A phenylalanine on a helix near the start of the chain stands out in the site on this target, a winged helix-turn-helix domain-containing protein from Eubacteriales. The binder is a helical minibinder of 88 residues. Nothing here has been tested in a lab: all structures and effects on binding come from a model.

Target sequence: MTHHEFAVLAYLARHPGWVFSASQIYEAVWDRDGEHCGTAVASVISQIRRKLTPDTPKGGYIRTVLGSGYKFESVI

Starting binder sequence: MAEEIYRMVKEAFRDGDLSPAELARIIARTLVRRGMSFDDLIDLGERVNNLGENDPNASDEFKRYHAQFMIHYVISVVEETRRKERAQ

Structure prediction before any mutation:
Amino acid sequence: MTHHEFAVLAYLARHPGWVFSASQIYEAVWDRDGEHCGTAVASVISQIRRKLTPDTPKGGYIRTVLGSGYKFESVI
Amino acid sequence: MAEEIYRMVKEAFRDGDLSPAELARIIARTLVRRGMSFDDLIDLGERVNNLGENDPNASDEFKRYHAQFMIHYVISVVEETRRKERAQ
């Protein structure tokens, strides 16, 4: 995985079920100068989802919460 | 420890008996049972991830297996940590 892919996944996994905005994820993983953060975060999330196994449920372990952001969803 | 885990990933890929998800669950469960913290397990995972990203001998097929292992490693660390907490 790229550095940003691993870091985003780990950031979300730290607090399962918590919703983080794109700007929160970007500030935690990138530097603070990124005013165009939504595209970068969405691209990384898409790349993580593509690397999940085919038997992973659609949306997988990373959920988009429309209008709010992203969360790590554990089945346990 | 990261080099040992990376060797295990290479061996599992070569042997073909375990999916990335199955291997990740086995390793994460073992390490959680040894008492490693979430932060230590993430730091270890970052080192294993870097070993794969920086390996000049890794094939594209292996890199895909290793990336899937890394994703499922993080997932399994969360699941095994929560499972251990609920059992206590």

The binder's third helix lies across the target's Met1, Phe6, Ala10, Ala13 and Arg14. Its fourth runs from Met1 and Lys51, past Phe6, Leu9, Tyr61 and Phe72, to Ile76. Every edit is made in the binder and judged against the running best, initially the starting design.

In round 1, with tyrosine in place of Ile75 and isoleucine in place of Val78, does the binder hold onto the target as well as before?

Prediction: No, it holds far less well. Tyr75 meets the same target rings, Tyr61 and Phe72, while Ile78 keeps the target's Ala13 and Phe72 but loses Pro16. Two third-helix contacts also disappear. The extra bulk may pry the binder away, though neither edit can be singled out.

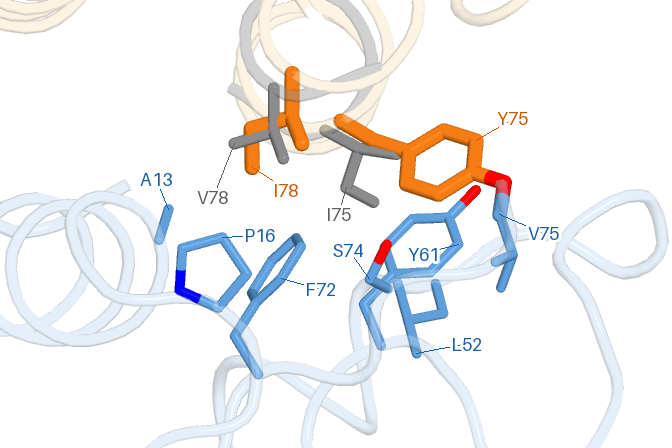
Tyrosine in place of Ile75 and isoleucine in place of Val78, with old side chains gray, new ones orange, and target residues, including Ala13, Pro16, Tyr61 and Phe72, blue. Throughout, dashed lines are the polar contacts of just the one model drawn; a bond that most other predictions lack is treated as absent in the text.

In round 2, would tyrosine in place of Phe38 and isoleucine in place of His72 compromise the hold?

Prediction: Yes, it would likely loosen. Phe38 rests against the target's Ala13 and Arg14; Tyr38 hydrogen-bonds to the Arg14 backbone but leaves Ala13. Binder position 72 only grazes the target either way, and the binder's Met70 and Val78 lose contacts.

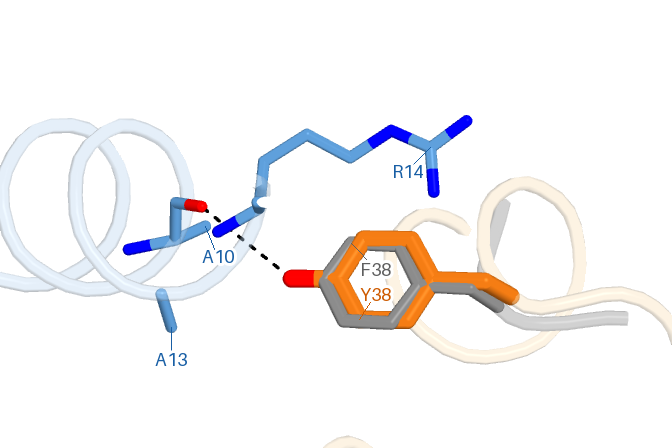
Tyrosine in place of Phe38, by the target's Ala10, Ala13 and Arg14.

In round 3, do leucine in place of Phe38 and valine in place of Ile42 strengthen binding?

Prediction: No, binding gets weaker. Leu38 hardly reaches the target's Ala13 and Arg14, and Val42 trades the target's Phe6 and Ala10 for Arg14. The binder's Asp43 gains a salt bridge to Arg14, which apparently cannot offset the lost nonpolar packing.

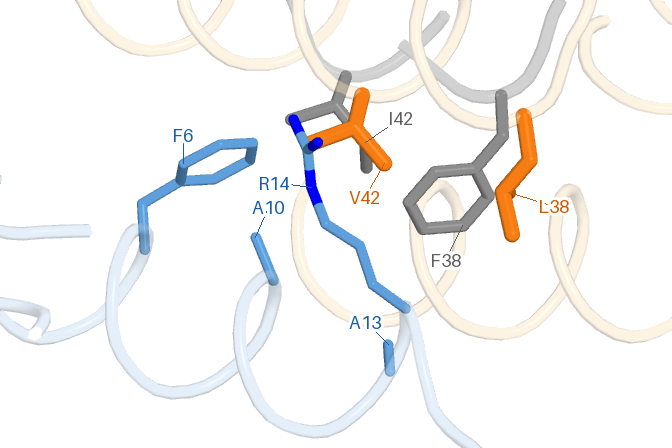
Leucine in place of Phe38 and valine in place of Ile42, by the target's Phe6, Ala10, Ala13 and Arg14.

In round 4, does the binder hold on as well with arginine in place of Gln68 and valine in place of Ile75?

Prediction: Yes, about as well. Gln68 only skims the target, whereas Arg68 forms a salt bridge with its Asp55. Val75 still touches the target's Tyr61 and Phe72. Exposed charge pairs often add little, because water competes for them. Neither edit is kept.

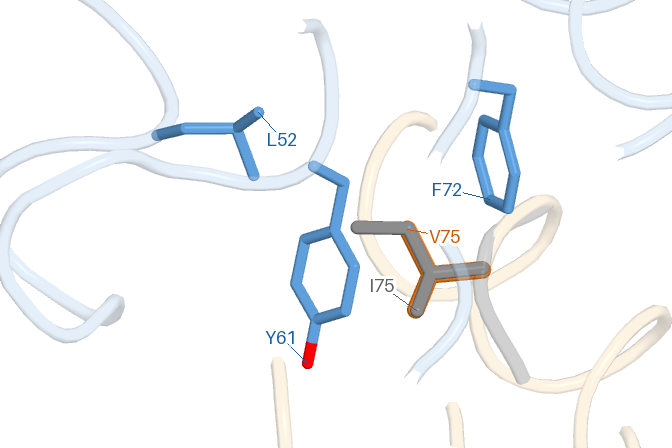
Valine in place of Ile75, by the target's Leu52, Tyr61 and Phe72.

In round 5, would tyrosine in place of both Phe38 and Gly45 compromise the hold?

Prediction: Yes, severely. No reliable bound arrangement emerges, so there are no new contacts to read. Gly45 sits at the edge of the target's Phe6, and a large ring may not fit there, but that edit is never tried alone.

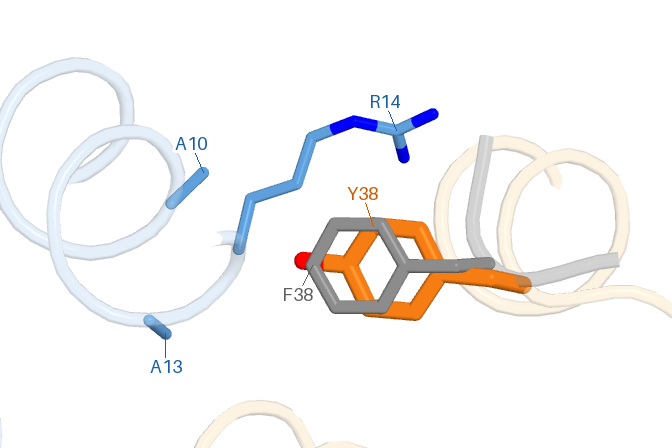
Tyrosine in place of Phe38, by the target's Ala10, Ala13 and Arg14.

In round 6, does isoleucine in place of Met70 strengthen binding?

Prediction: No, binding stays about the same. Isoleucine covers the target's Met1 and Phe6 as methionine does, suggesting that either aliphatic side chain suits this greasy patch. The starting design remains the running best.

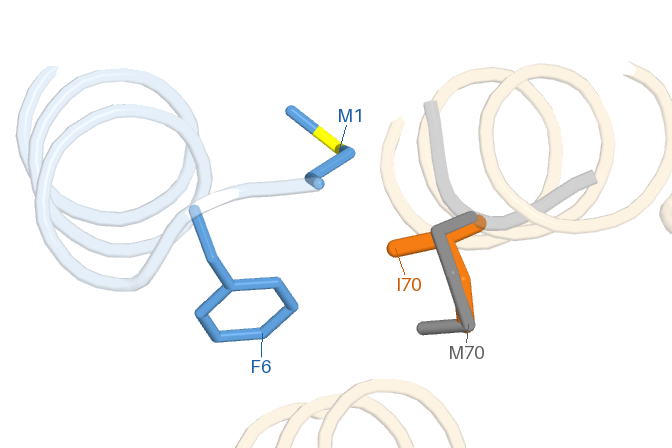
Isoleucine in place of Met70, by the target's Met1 and Phe6.

In round 7, with glutamine in place of Phe38 and alanine in place of Val74, does the binder hold on as well?

Prediction: No, it holds much less well. Gln38 scarcely meets the target's Ala13 and Arg14, and Ala74 keeps the target's Leu9 but lets go of Phe6. Thinner packing at two spots is a plausible cause, with each edit's share unknown.

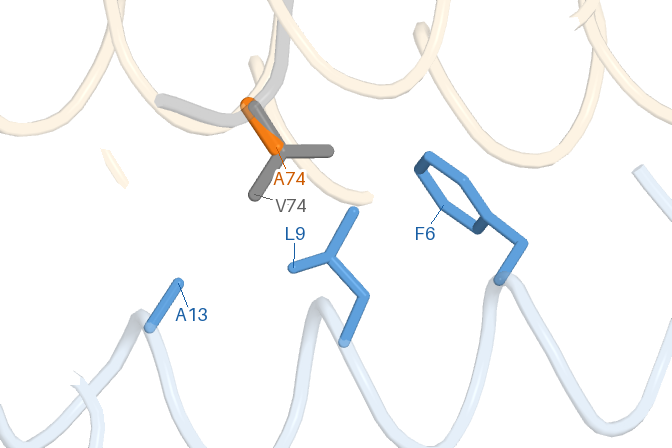
Alanine in place of Val74, by the target's Phe6, Leu9 and Ala13.

In round 8, would leucine in place of Ala67 compromise the hold?

Prediction: Yes, and by a wide margin. Ala67 sits against the target's Lys51, and leucine reaches Met1 too. However, the binder's Met70 loses Met1, and its distant Phe38 and Val78 also shed contacts, as though the larger side chain wedges the surfaces apart.

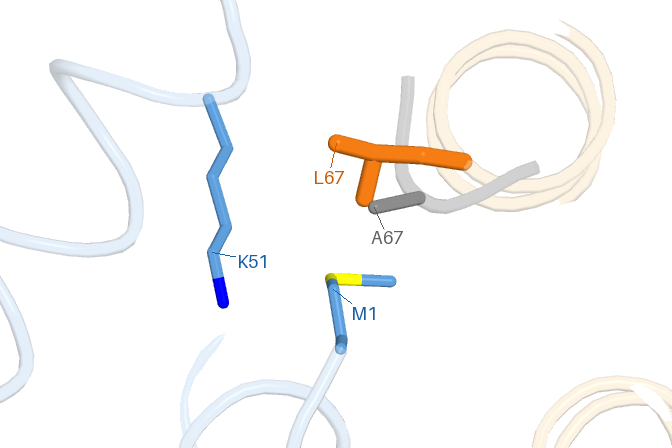
Leucine in place of Ala67, by the target's Met1 and Lys51.

In round 9, do valine in place of Ile75 and leucine in place of Arg83 strengthen binding?

Prediction: Yes, binding strengthens. Val75 retains the target's Tyr61 and Phe72. Arg83 has no lasting partner, while Leu83 offers a nonpolar surface to the target's Ile76. Valine brought no net gain in round 4, which hints at a role for position 83, though the accompanying edit differs. Both edits enter the running best.

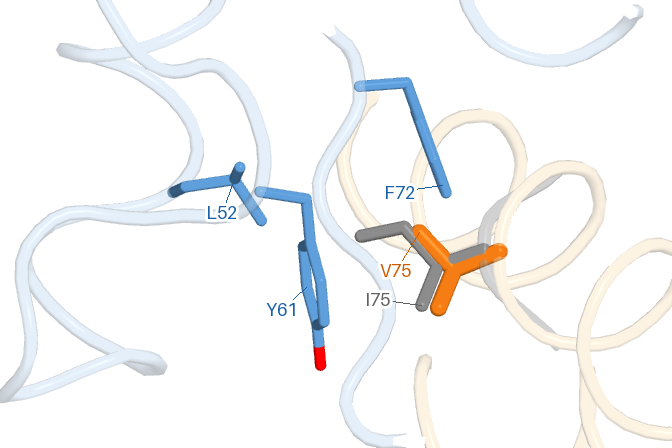
Valine in place of Ile75, by the target's Leu52, Tyr61 and Phe72.

In round 10, does the binder hold on as well with isoleucine in place of Leu83?

Prediction: Yes, about as well. Isoleucine makes no consistent contact with the target's Ile76, so that contact alone seems not to explain the previous gain. Leu83 stays.

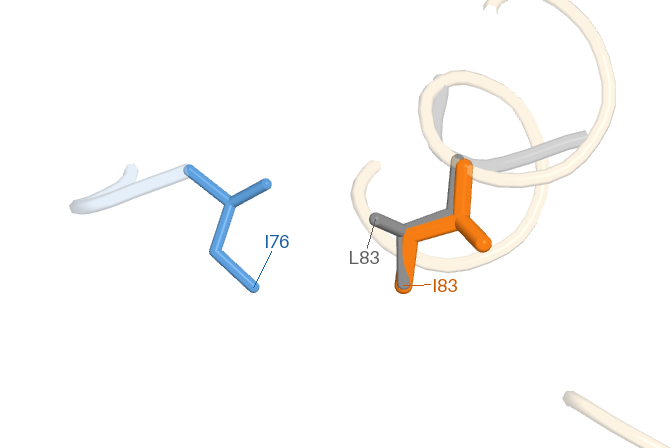
Isoleucine in place of Leu83, by the target's Ile76.

In round 11, would tyrosine in place of Phe38, on its own, compromise the hold?

Prediction: Yes, it would likely weaken. The ring still lies on the target's Ala13 and Arg14 and adds a hydrogen bond to the Ala13 backbone. These contacts do not explain the decline.

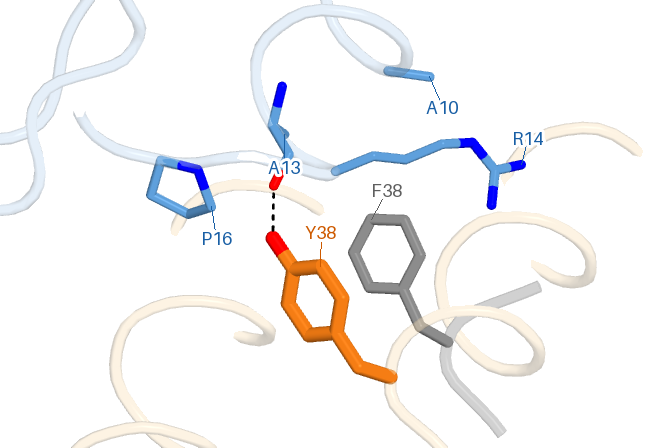
Tyrosine in place of Phe38, by the target's Ala10, Ala13, Arg14 and Pro16.

In round 12, does methionine in place of Ile71 strengthen binding?

Prediction: No, binding weakens. Both side chains meet the target's Met1, Leu9, Lys51 and Leu52, but the binder's Phe38, Ala67 and Arg82 each lose a contact. The longer side chain may disturb how the helix sits.

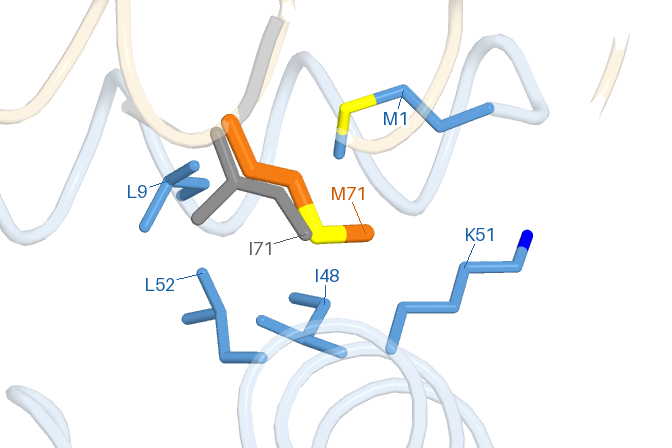
Methionine in place of Ile71, by the target's Met1, Leu9, Lys51 and Leu52.

In round 13, with leucine in place of Val74, does the binder hold on as well?

Prediction: No, it holds less well. Leucine adds the target's Ala10 to valine's partners, Phe6 and Leu9. Meanwhile the binder's Ile42 loses Ala10 and its Met70 loses Met1, so leucine probably crowds its neighbors.

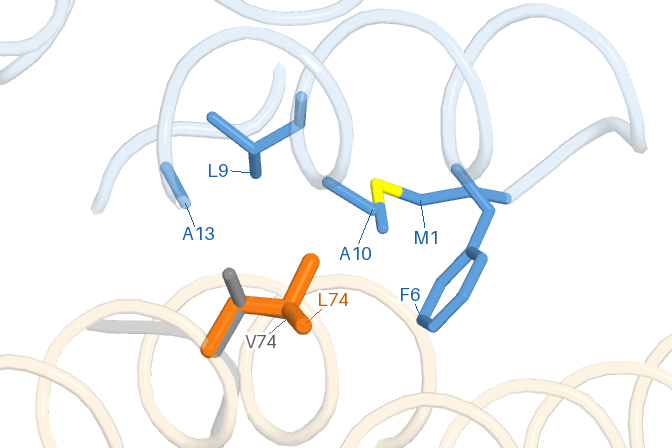
Leucine in place of Val74, by the target's Phe6, Leu9 and Ala10.

In round 14, would phenylalanine in place of Met70 and valine in place of Glu79 compromise the hold?

Prediction: Yes, substantially. Phe70 merely brushes the target's Met1 and Phe6. Val79 still touches the target's Ile76, but the binder's Arg82 loses its hydrogen bond to that residue's backbone. A rigid ring may fit poorly where aliphatic chains fit, although either edit could be responsible.

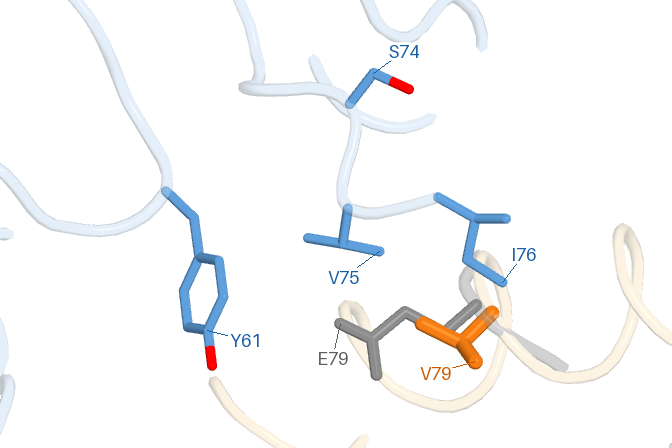
Valine in place of Glu79, by the target's Tyr61, Ser74 and Ile76.

In round 15, do alanine in place of Val75 and aspartate in place of Glu79 strengthen binding?

Prediction: Yes, binding gets stronger. Ala75 keeps the target's Tyr61 but not Phe72, and Asp79 adds a hydrogen bond to the target's Ser74 while staying against Ile76. The binder's Ile71 and His72 now reach Tyr61 too. Shorter side chains may let the helix settle closer. The pair shares the credit and is carried forward.

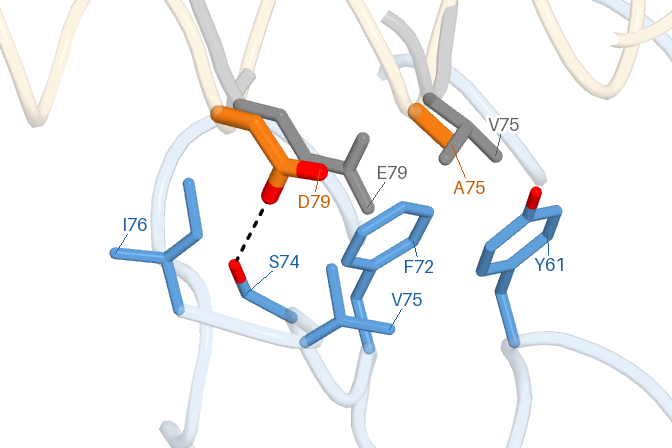
Alanine in place of Val75 and aspartate in place of Glu79, by the target's Tyr61, Phe72, Ser74 and Ile76.

In round 16, does the binder hold on as well with alanine in place of Ile71?

Prediction: Yes, and even better. Alanine gives up the target's Leu9, Ile48 and Tyr61, keeps Met1 and Leu52, and picks up Lys51. The binder's Ala21, Ala67 and Gln68 gain packing on the target's Asp55, Met1 and Lys51, respectively. Together with round 12, this suggests that less bulk here seats the helix better. Ala71 joins the running best.

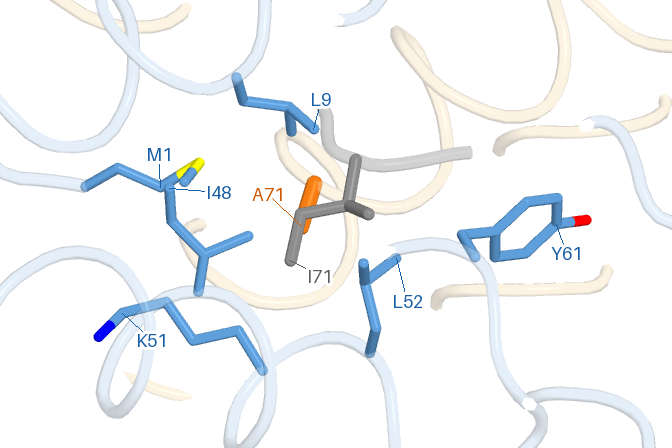
Alanine in place of Ile71, by the target's Met1, Leu9, Lys51 and Leu52.

In round 17, would lysine in place of Phe38 compromise the hold?

Prediction: Unlikely; it probably stays about the same. Lysine exchanges the ring's packing for a hydrogen bond to the backbone of the target's Arg14. The binder's Ile42 shifts from the target's Phe6 to Ala13 and Arg14, perhaps compensating. The edit is not kept.

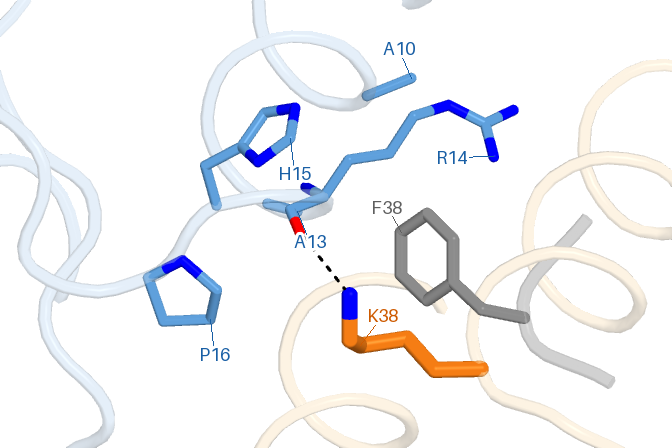
Lysine in place of Phe38, by the target's Ala13, Arg14 and His15.

In round 18, do tyrosine in place of Phe38 and asparagine in place of Glu46 strengthen binding?

Prediction: No, binding is essentially unchanged. Tyr38 keeps the target's Ala13 and Arg14 and hydrogen-bonds to the backbones of Ala10 and Arg14. Asn46 lies against the target's Phe6 as glutamate does. Either Asn46 or the edits kept since round 11 could explain why tyrosine is now tolerated. Neither edit is kept.

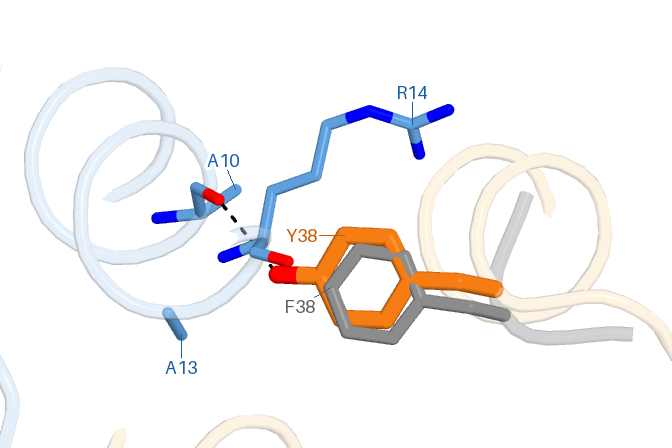
Tyrosine in place of Phe38, by the target's Ala10, Ala13 and Arg14.

The overall best is the round 16 design, with alanine in place of Ile71 and Ile75, aspartate in place of Glu79, and leucine in place of Arg83. It is predicted to bind far better than the start, with a confidently modelled interface.

Final binder sequence: MAEEIYRMVKEAFRDGDLSPAELARIIARTLVRRGMSFDDLIDLGERVNNLGENDPNASDEFKRYHAQFMAHYVASVVDETRLKERAQ

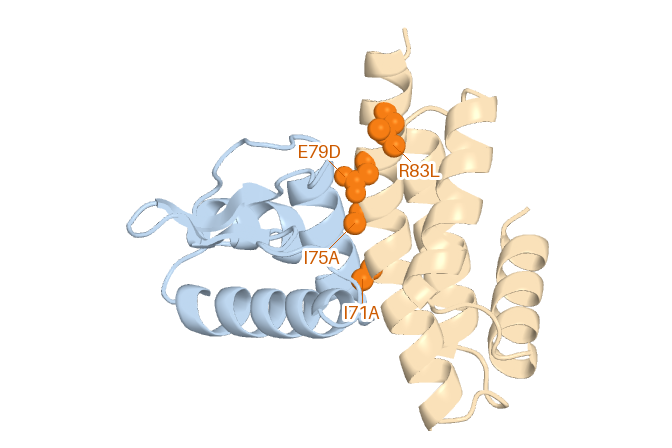
The final complex, with the target pale blue, the binder pale orange, and side chains that differ from the start as orange spheres.

The predictions favor a close-fitting fourth helix, with alanine at binder positions 67 and 71, facing the target's Met1, Lys51 and Leu52, and at 75, facing its Tyr61 and Phe72. Medium-sized aliphatic residues cover the target's nonpolar surface around Phe6, Leu9 and Ala13: Ile42, Val74, Val78, and methionine or isoleucine at 70.

Polar contacts frame this patch. The binder's Asp39 pairs with the target's Arg14, Asn49 and Glu53 bond to the backbone of the target's Met1, and Asp79, introduced alongside Ala75, bonds to the target's Tyr61 and Ser74. Leucine and isoleucine serve equally at 83. Nothing tried improves on phenylalanine at 38, although the best design tolerates lysine there.

The predictions mainly disfavor added bulk: leucine at 67 or 74, methionine at 71 and, judging only from paired edits, aromatic rings at 45, 70 or 75. An extra contact at the edited position is worth little if the neighbors lose theirs.